Scientist: The target is a dehydratase from Chloroflexota, possibly just one domain of it, and the binder is a 68-residue minibinder.

The target sequence is: MTGKFFDELEVGMKFKHGGRTVTEMDNVLFSALTMNTQPLHVNEDFASKTEFGQRLVNGVFTFGLVVGLTVSDLTEGTIVANLGYDKIVHPNPVFHGDTIYAESEIIEKRESKSRPNAGLVRIKCWGKKPDGTIVVEFERTVMFLKSSKVGRLES

The starting binder is: SDQKPRNLENVIKSLEGIRRRSNPREQRLLQEAIDDLREIIREIRRGDDAARARTMGRLVDVVIELYR

The predicted pose of the binder on its target:
Amino acid sequence: MTGKFFDELEVGMKFKHGGRTVTEMDNVLFSALTMNTQPLHVNEDFASKTEFGQRLVNGVFTFGLVVGLTVSDLTEGTIVANLGYDKIVHPNPVFHGDTIYAESEIIEKRESKSRPNAGLVRIKCWGKKPDGTIVVEFERTVMFLKSSKVGRLES
Amino acid sequence: SDQKPRNLENVIKSLEGIRRRSNPREQRLLQEAIDDLREIIREIRRGDDAARARTMGRLVDVVIELYR
Repeated sequence: MTGKFFDELEVGMKFKHGGRTVTEMDNVLFSALTMNTQPLHVNEDFASKTEFGQRLVNGVFTFGLVVGLTVSDLTEGTIVANLGYDKIVHPNPVFHGDTIYAESEIIEKRESKSRPNAGLVRIKCWGKKPDGTIVVEFERTVMFLKSSKVGRLES
Repeated sequence: SDQKPRNLENVIKSLEGIRRRSNPREQRLLQEAIDDLREIIREIRRGDDAARARTMGRLVDVVIELYR
């Protein structure tokens, strides 16, 4: 368990979570599982004739990957729930073979009025290529457990 | 329907290529995924939504194993 508790987080705190290379298997399986198999993502002949020149990785996959990359050092075992995501944009395309790194910044925190053992944290997240190109960015609200909670098993 | 069996054929083609380049464990799992996708195509074409939902469930299990 390596996530952070509410009391360990401060506004302005930054995380570099690590990264992962996106593969053809990732994109075609995700596209099939989520029923978004339009030719842009899965048909190389079609995609080769677009302005991208090759299959475009599903932007929702990239968003999900970045969220997943934040888990091990931010949220694993220390949150009640992700409450929402907003302001999701895909500024630049992702292709098979691209490596994406996730970063986060704590932008707001406040006590929960309804849950005395938890607090609300707003987090800005980015997915970036090694050269710094942003391929996804978004904000999220997460309810974190407090470090003062005895036992943690009450979550 | 919006399922578009032709689009799924492109997925199968990609997975066949990946399978040929994979280790033995991944080859078995990718073949299971391919077989499930082929069955899904048949179920779409005959309008058998209940069977398609069950086959999709099996496909999800295969994908989980591929990433374990």

What does the site look like?

Colleague: On the target, a helical stretch offers hydrophobic M25, V28, L29, A32 and L33 alongside acidic E24 and D26. Nearby are helical V42, loop residues M35, T37, N43 and R55, and R20 on a strand. All structures and outcomes here are computed rather than measured, so any statement about binding is a prediction.

Scientist: How does the starting binder sit there?

Colleague: Along its first helix, N7 hydrogen-bonds to the target's T37 backbone, S14 hydrogen-bonds to target E24 and R55, and R21 forms a salt bridge with that same E24. Binder N10, V11, L15 and I18 add packing. From the third helix, L59 and V63 cover target L33, while Y67 rests on target M25 and hydrogen-bonds to target D26.

Scientist: Each round swaps binder residues in the best design so far, the reference, and is compared with it. What does N10H do?

Colleague: It ranks higher and becomes the reference. Like the asparagine, H10 lies against target V42 and N43, but it also hydrogen-bonds to N43. Histidine combines a flat packing surface with polar nitrogens, which plausibly suits this mixed patch. Binder Y67 also gains a hydrogen bond to the target's D26 backbone.

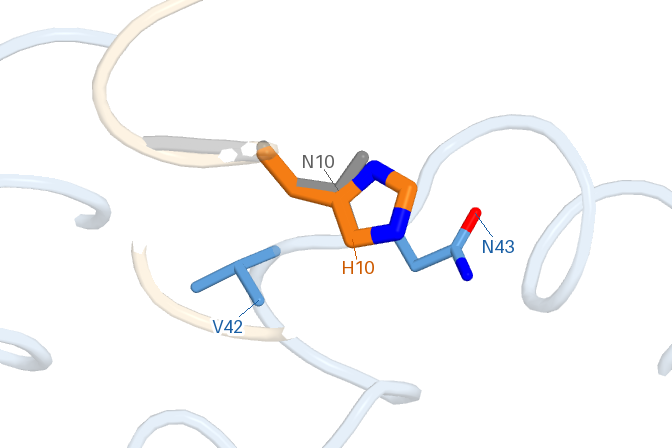
N10H beside target V42 and N43, with the old side chain gray, the new one orange and target residues blue. Each close-up shows one of several predicted models, with close polar atoms joined by dashes; the description keeps to bonds found in a majority of the models.

Scientist: What about V60M+V63A+Y67R?

Colleague: That ranks lower, so the reference stays. On the third helix, position 60 only grazes target L33 either way, but A63 gives up valine's packing on target L29 and L33. R67 trades tyrosine's packing and hydrogen bonds for a salt bridge with target D26, and brings its positive charge near target R20. Binder M56 and L66 gain packing, apparently too little to compensate.

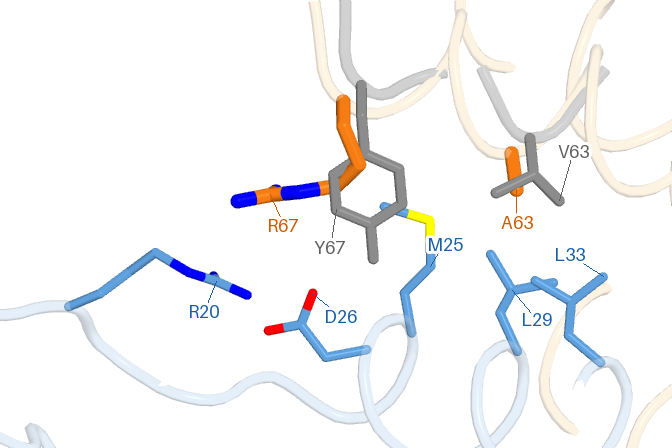
Y67R and V63A with target R20, M25, D26, L29 and L33.

Scientist: And L8I+L30K?

Colleague: The pair ranks far lower, with no reliable bound arrangement predicted. In the reference, L8 on the first helix skims target A32 and T37, and L30 on the second skims target M25. Branching near the backbone or a new charge could disturb the fit, but such light contacts leave the cause unclear.

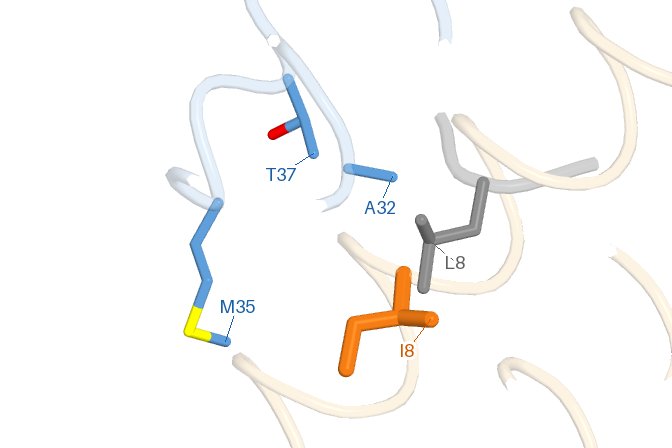
L8I with target A32, M35 and T37.

Scientist: How does I18L+Y67F fare?

Colleague: Far lower in the ranking, and the binder's placement becomes uncertain. Binder I18 normally sits against target E24 and M25, and leucine changes that shape. Phenylalanine keeps Y67's ring but lacks the hydroxyl for hydrogen bonding to target D26. Either swap could be responsible.

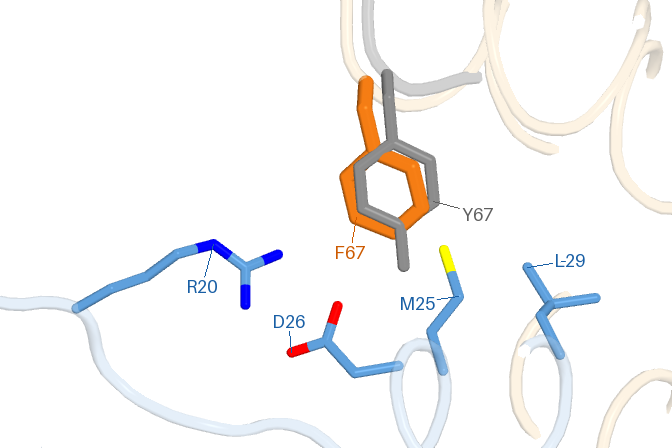
Y67F with target R20, M25, D26 and L29.

Scientist: What comes of S14L+L37F+L59N?

Colleague: This design ranks far lower and has no dependable docking. Leucine cannot make binder S14's hydrogen bonds to target E24 and R55, and asparagine puts a polar group where binder L59 covers target L33. Binder L37, on the second helix at the fringe of target A32, also grows bulkier. Their effects can't be separated.

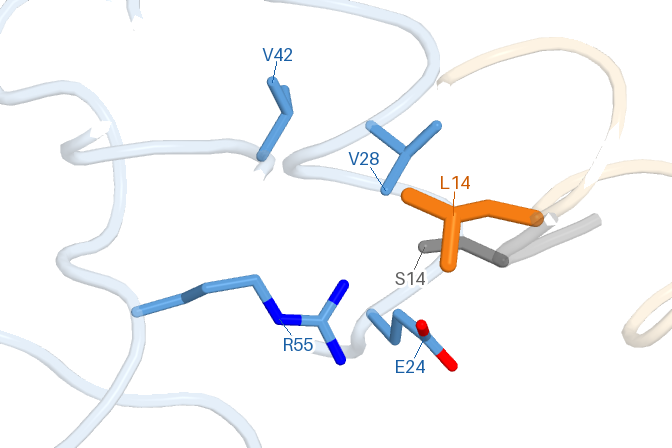
S14L with target E24, V28, V42 and R55.

Scientist: What happens with L30I alone?

Colleague: It ranks about level, and the reference is unchanged. Isoleucine packs against target M25, which leucine only brushes, while binder Y67 loses its bond to the target's D26 backbone. The gain and loss may offset each other.

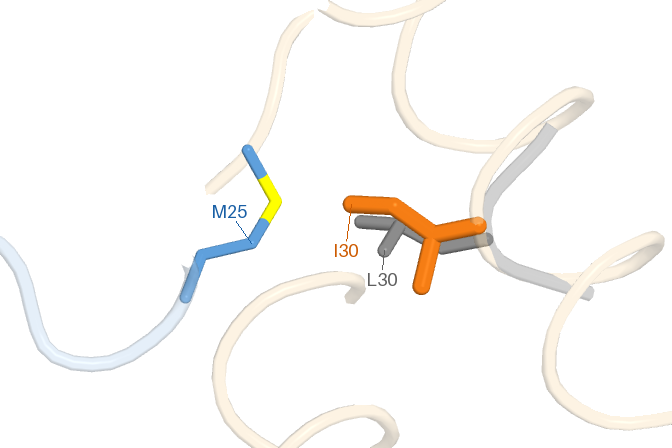
L30I next to target M25.

Scientist: And V63L?

Colleague: This single swap ranks far lower. Binder V63 nestles against target L29 and L33, whereas with leucine no convincing complex emerges. Both side chains are hydrophobic, so the likely issue is shape: the longer one may not fit the space.

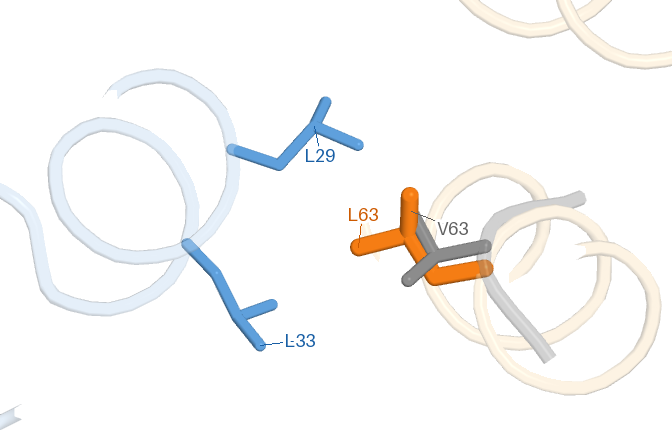
V63L with target L29 and L33.

Scientist: Where does K4Q+I12V land?

Colleague: It ranks higher, giving a new reference. Near the start of the first helix, K4 brushes target M35, and neutral Q4 brushes both M35 and T37. Binder position 12 has no lasting target contact before or after. Meanwhile, binder L8 now packs properly on target A32 and T37. That closer seating may explain the gain, though neither swap can claim it alone.

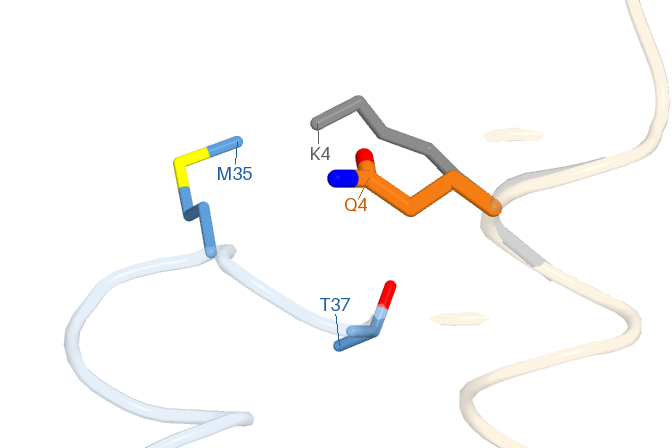
K4Q with target M35 and T37.

Scientist: What does H10R+S14K+Y67A give?

Colleague: A design that ranks far lower, without a settled position on the target. It replaces binder H10, S14 and Y67, which hydrogen-bond to the target at N43, at E24 and R55, and at D26, respectively. Lysine might pair with target E24, but it is long and could be repelled by target R55. Alanine also removes the ring covering target M25.

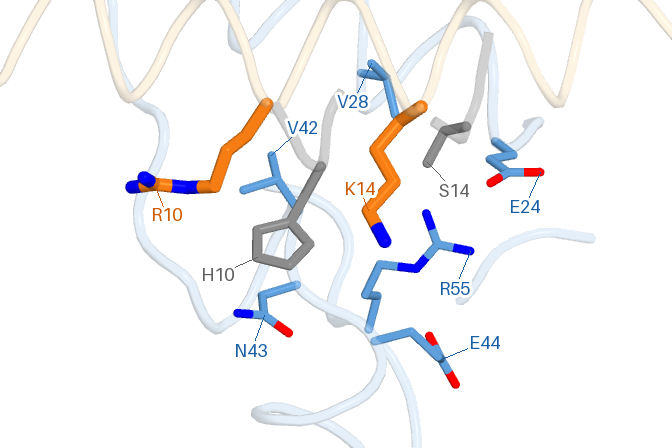
S14K and H10R with target E24, V28, V42, N43, E44 and R55.

Scientist: How about N7S+R52V+Y67F?

Colleague: The trio ranks far lower, and its docking is unresolved. Serine may be too short to reach the target's T37 backbone as binder N7 does. Binder R52, on the third helix, has only a glancing contact with target M35 to lose. Y67F again removes the hydroxyl, which makes it a suspect, but it never appears alone.

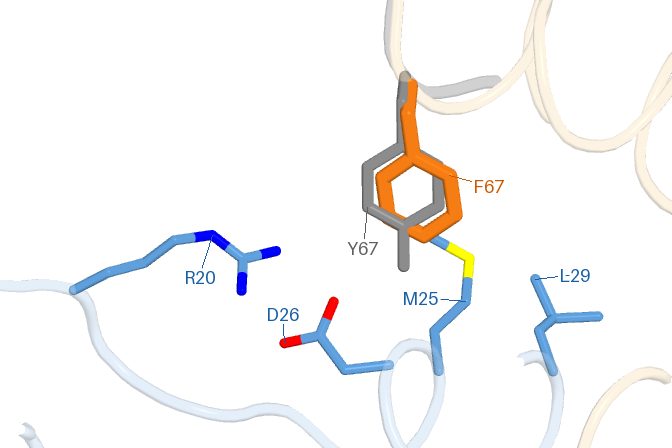
Y67F with target R20, M25, D26 and L29.

Scientist: And L8K+L59I?

Colleague: They rank far lower together, with no trustworthy placement. Binder L8 packs on target A32 and T37 in this reference, so lysine would bring charge into a largely nonpolar contact. Isoleucine keeps binder position 59 hydrophobic but changes the shape offered to target L33.

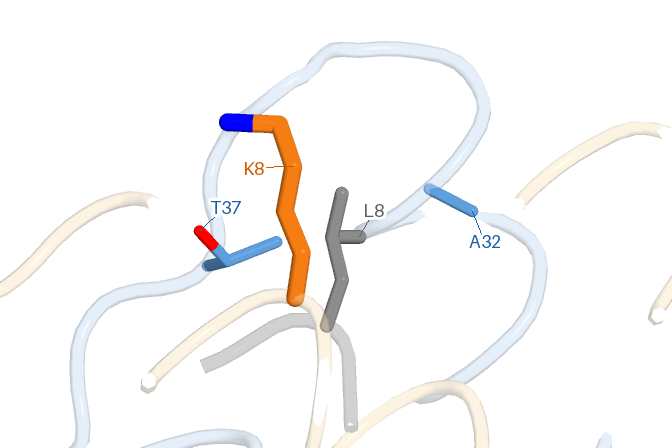
L8K with target A32 and T37.

Scientist: What is the result for P5A+E26L+A51G?

Colleague: The ranking hardly moves, and the reference holds. These binder positions, one on each helix, make no sustained contact with the target before or after, which is consistent with the lack of effect.

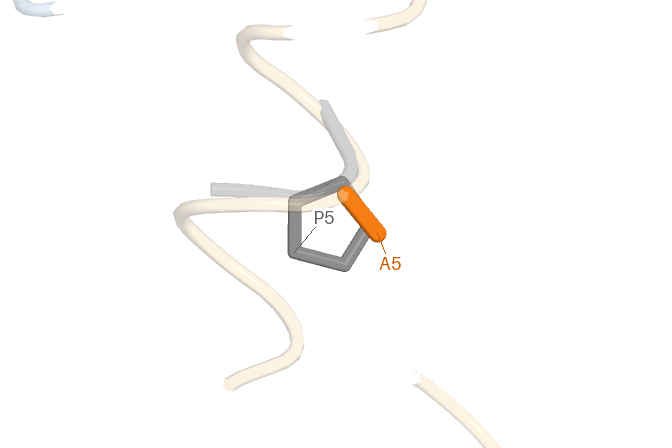
P5A, with no target residue close enough to be drawn.

Scientist: What about L30V+L66R?

Colleague: It ranks far lower. Binder V30 now packs on target M25, as does R66 on the third helix, where leucine only grazed target L29. However, binder V63 loses its packing on target L29, and binder Y67 loses its packing on target M25. The new contacts seem to come at the expense of more useful ones.

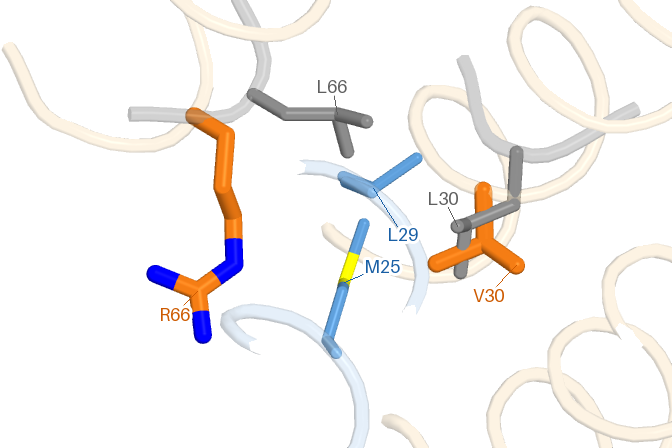
L30V and L66R with target M25 and L29.

Scientist: How does L15I+R21L+L66F compare?

Colleague: This one ranks far lower too. Binder position 15 leaves target V28 and L29 for M25, and L21 loses arginine's salt bridge with target E24. Binder F66 and L30 also gather on target M25, while Y67 no longer packs there. Piling side chains onto that methionine appears to be a poor exchange for contacts spread along the target helix.

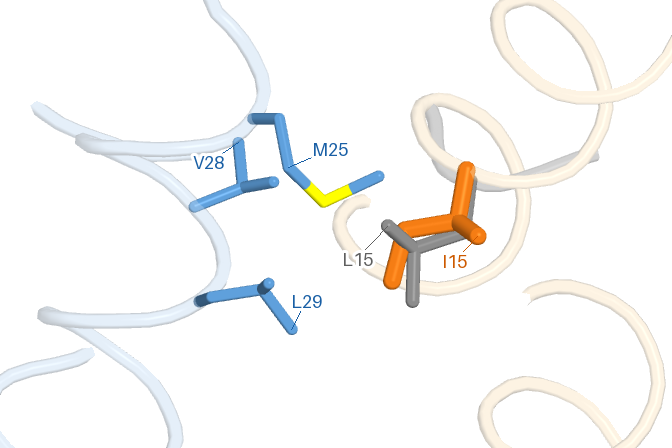
L15I with target M25, V28 and L29.

Scientist: And L37P+L59I?

Colleague: Its rank is far lower, and no clear binding mode is predicted. Binder L37 has little contact with target A32, but proline lacks the backbone hydrogen a helix needs and could distort the second helix. L59I again alters the side chain facing target L33, and its own share remains unknown.

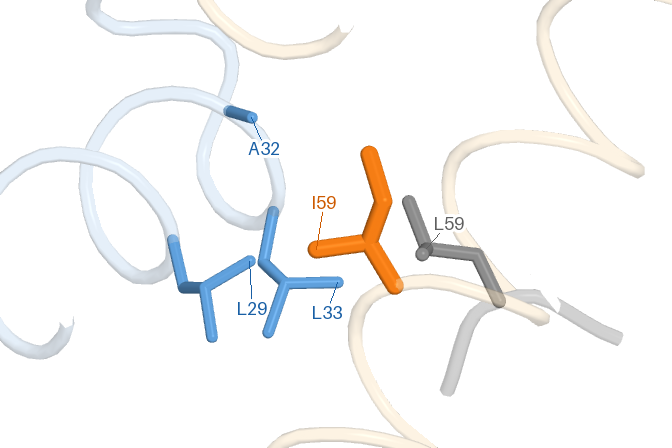
L59I with target L29, A32 and L33, the variant laid onto the earlier design's pose.

Scientist: What does L37F+L66N do?

Colleague: It ranks far lower and leaves the complex ill-defined. These binder leucines only skim target A32 and L29, so direct contacts explain little. They may support the binder's own core, which a bulky ring or a polar amide could upset.

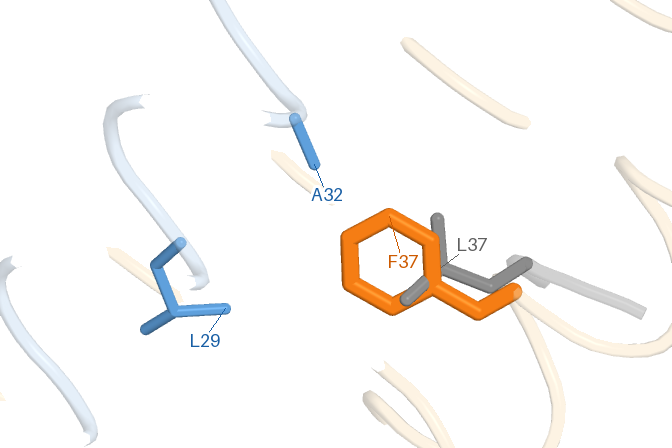
L37F with target L29 and A32.

Scientist: How does P5A+R46A+V60T turn out?

Colleague: It ranks higher and takes over as the reference. Binder position 5 and position 46, on the second helix, stay clear of lasting target contact. T60 grazes target L33 just as valine does, with a hydroxyl replacing a methyl. The contacts don't account for the gain, and no swap here is isolated.

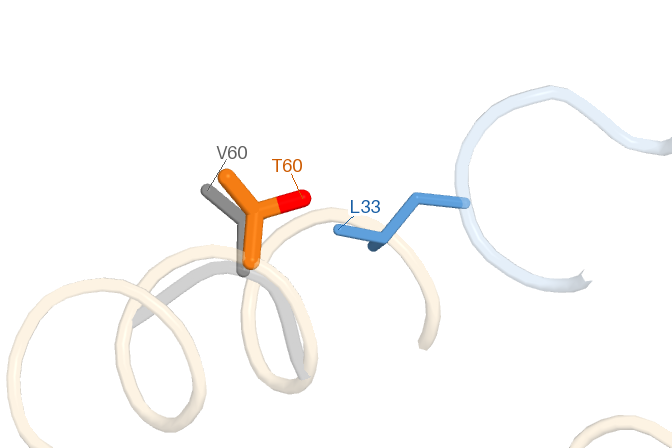
V60T beside target L33.

Scientist: And E39Q?

Colleague: It ranks about the same, so it isn't carried forward. Neither glutamate nor glutamine at this spot on the binder's second helix engages the target steadily, and removing the charge seems to matter little.

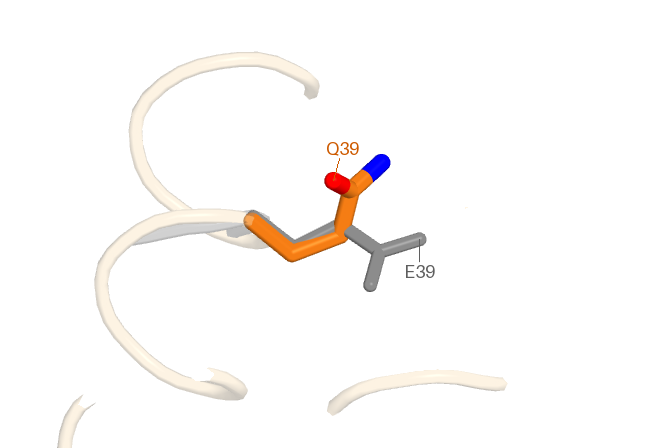
E39Q, with no target residue close enough to be drawn.

Scientist: Which design is best overall?

Colleague: The one carrying K4Q+P5A+N10H+I12V+R46A+V60T, which ranks far higher than the start and has a confidently predicted interface. It retains the original contacts and adds H10's hydrogen bond to target N43, Y67's bond to the target's D26 backbone, L8's packing on target A32 and T37, and M56's packing on target L33.

Its sequence is: SDQQARNLEHVVKSLEGIRRRSNPREQRLLQEAIDDLREIIREIRAGDDAARARTMGRLTDVVIELYR

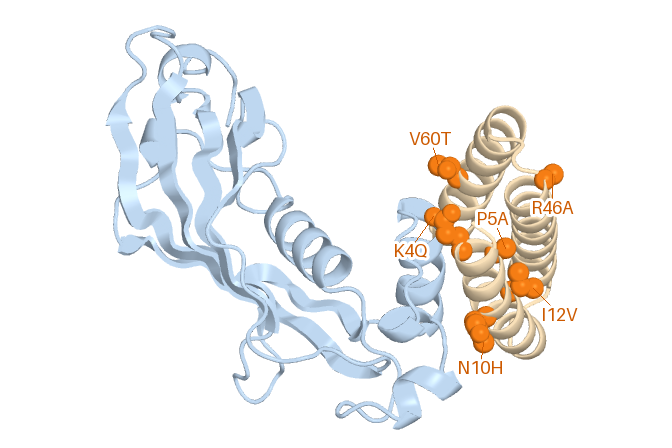
The whole final complex, with the target pale blue, the binder pale orange and side chains that differ from the start as orange spheres.

Scientist: So what does this target want from a binder?

Colleague: The predictions favor well-fitted hydrophobic side chains along the target's M25, V28, L29, A32 and L33, supplied by binder L8, V11, L15, I18, M56, L59 and V63. Around them, they favor polar partners: binder N7 for the target's T37 backbone, H10 for target N43, small S14 for target E24 and R55, and R21 for target E24. Binder Y67 does both jobs, with a ring for target M25 and a hydroxyl for target D26.

The clearest evidence comes from single swaps, which favor histidine over asparagine at binder position 10 and valine over leucine at 63. Combined swaps suggest, less firmly, avoiding positive charge near target R20 or R55, lost hydrogen-bonding groups, crowding on target M25, and replacement of binder L8, L37, L59 or L66. Even a chemically similar side chain can be disfavored here, probably because its shape has to fit as well.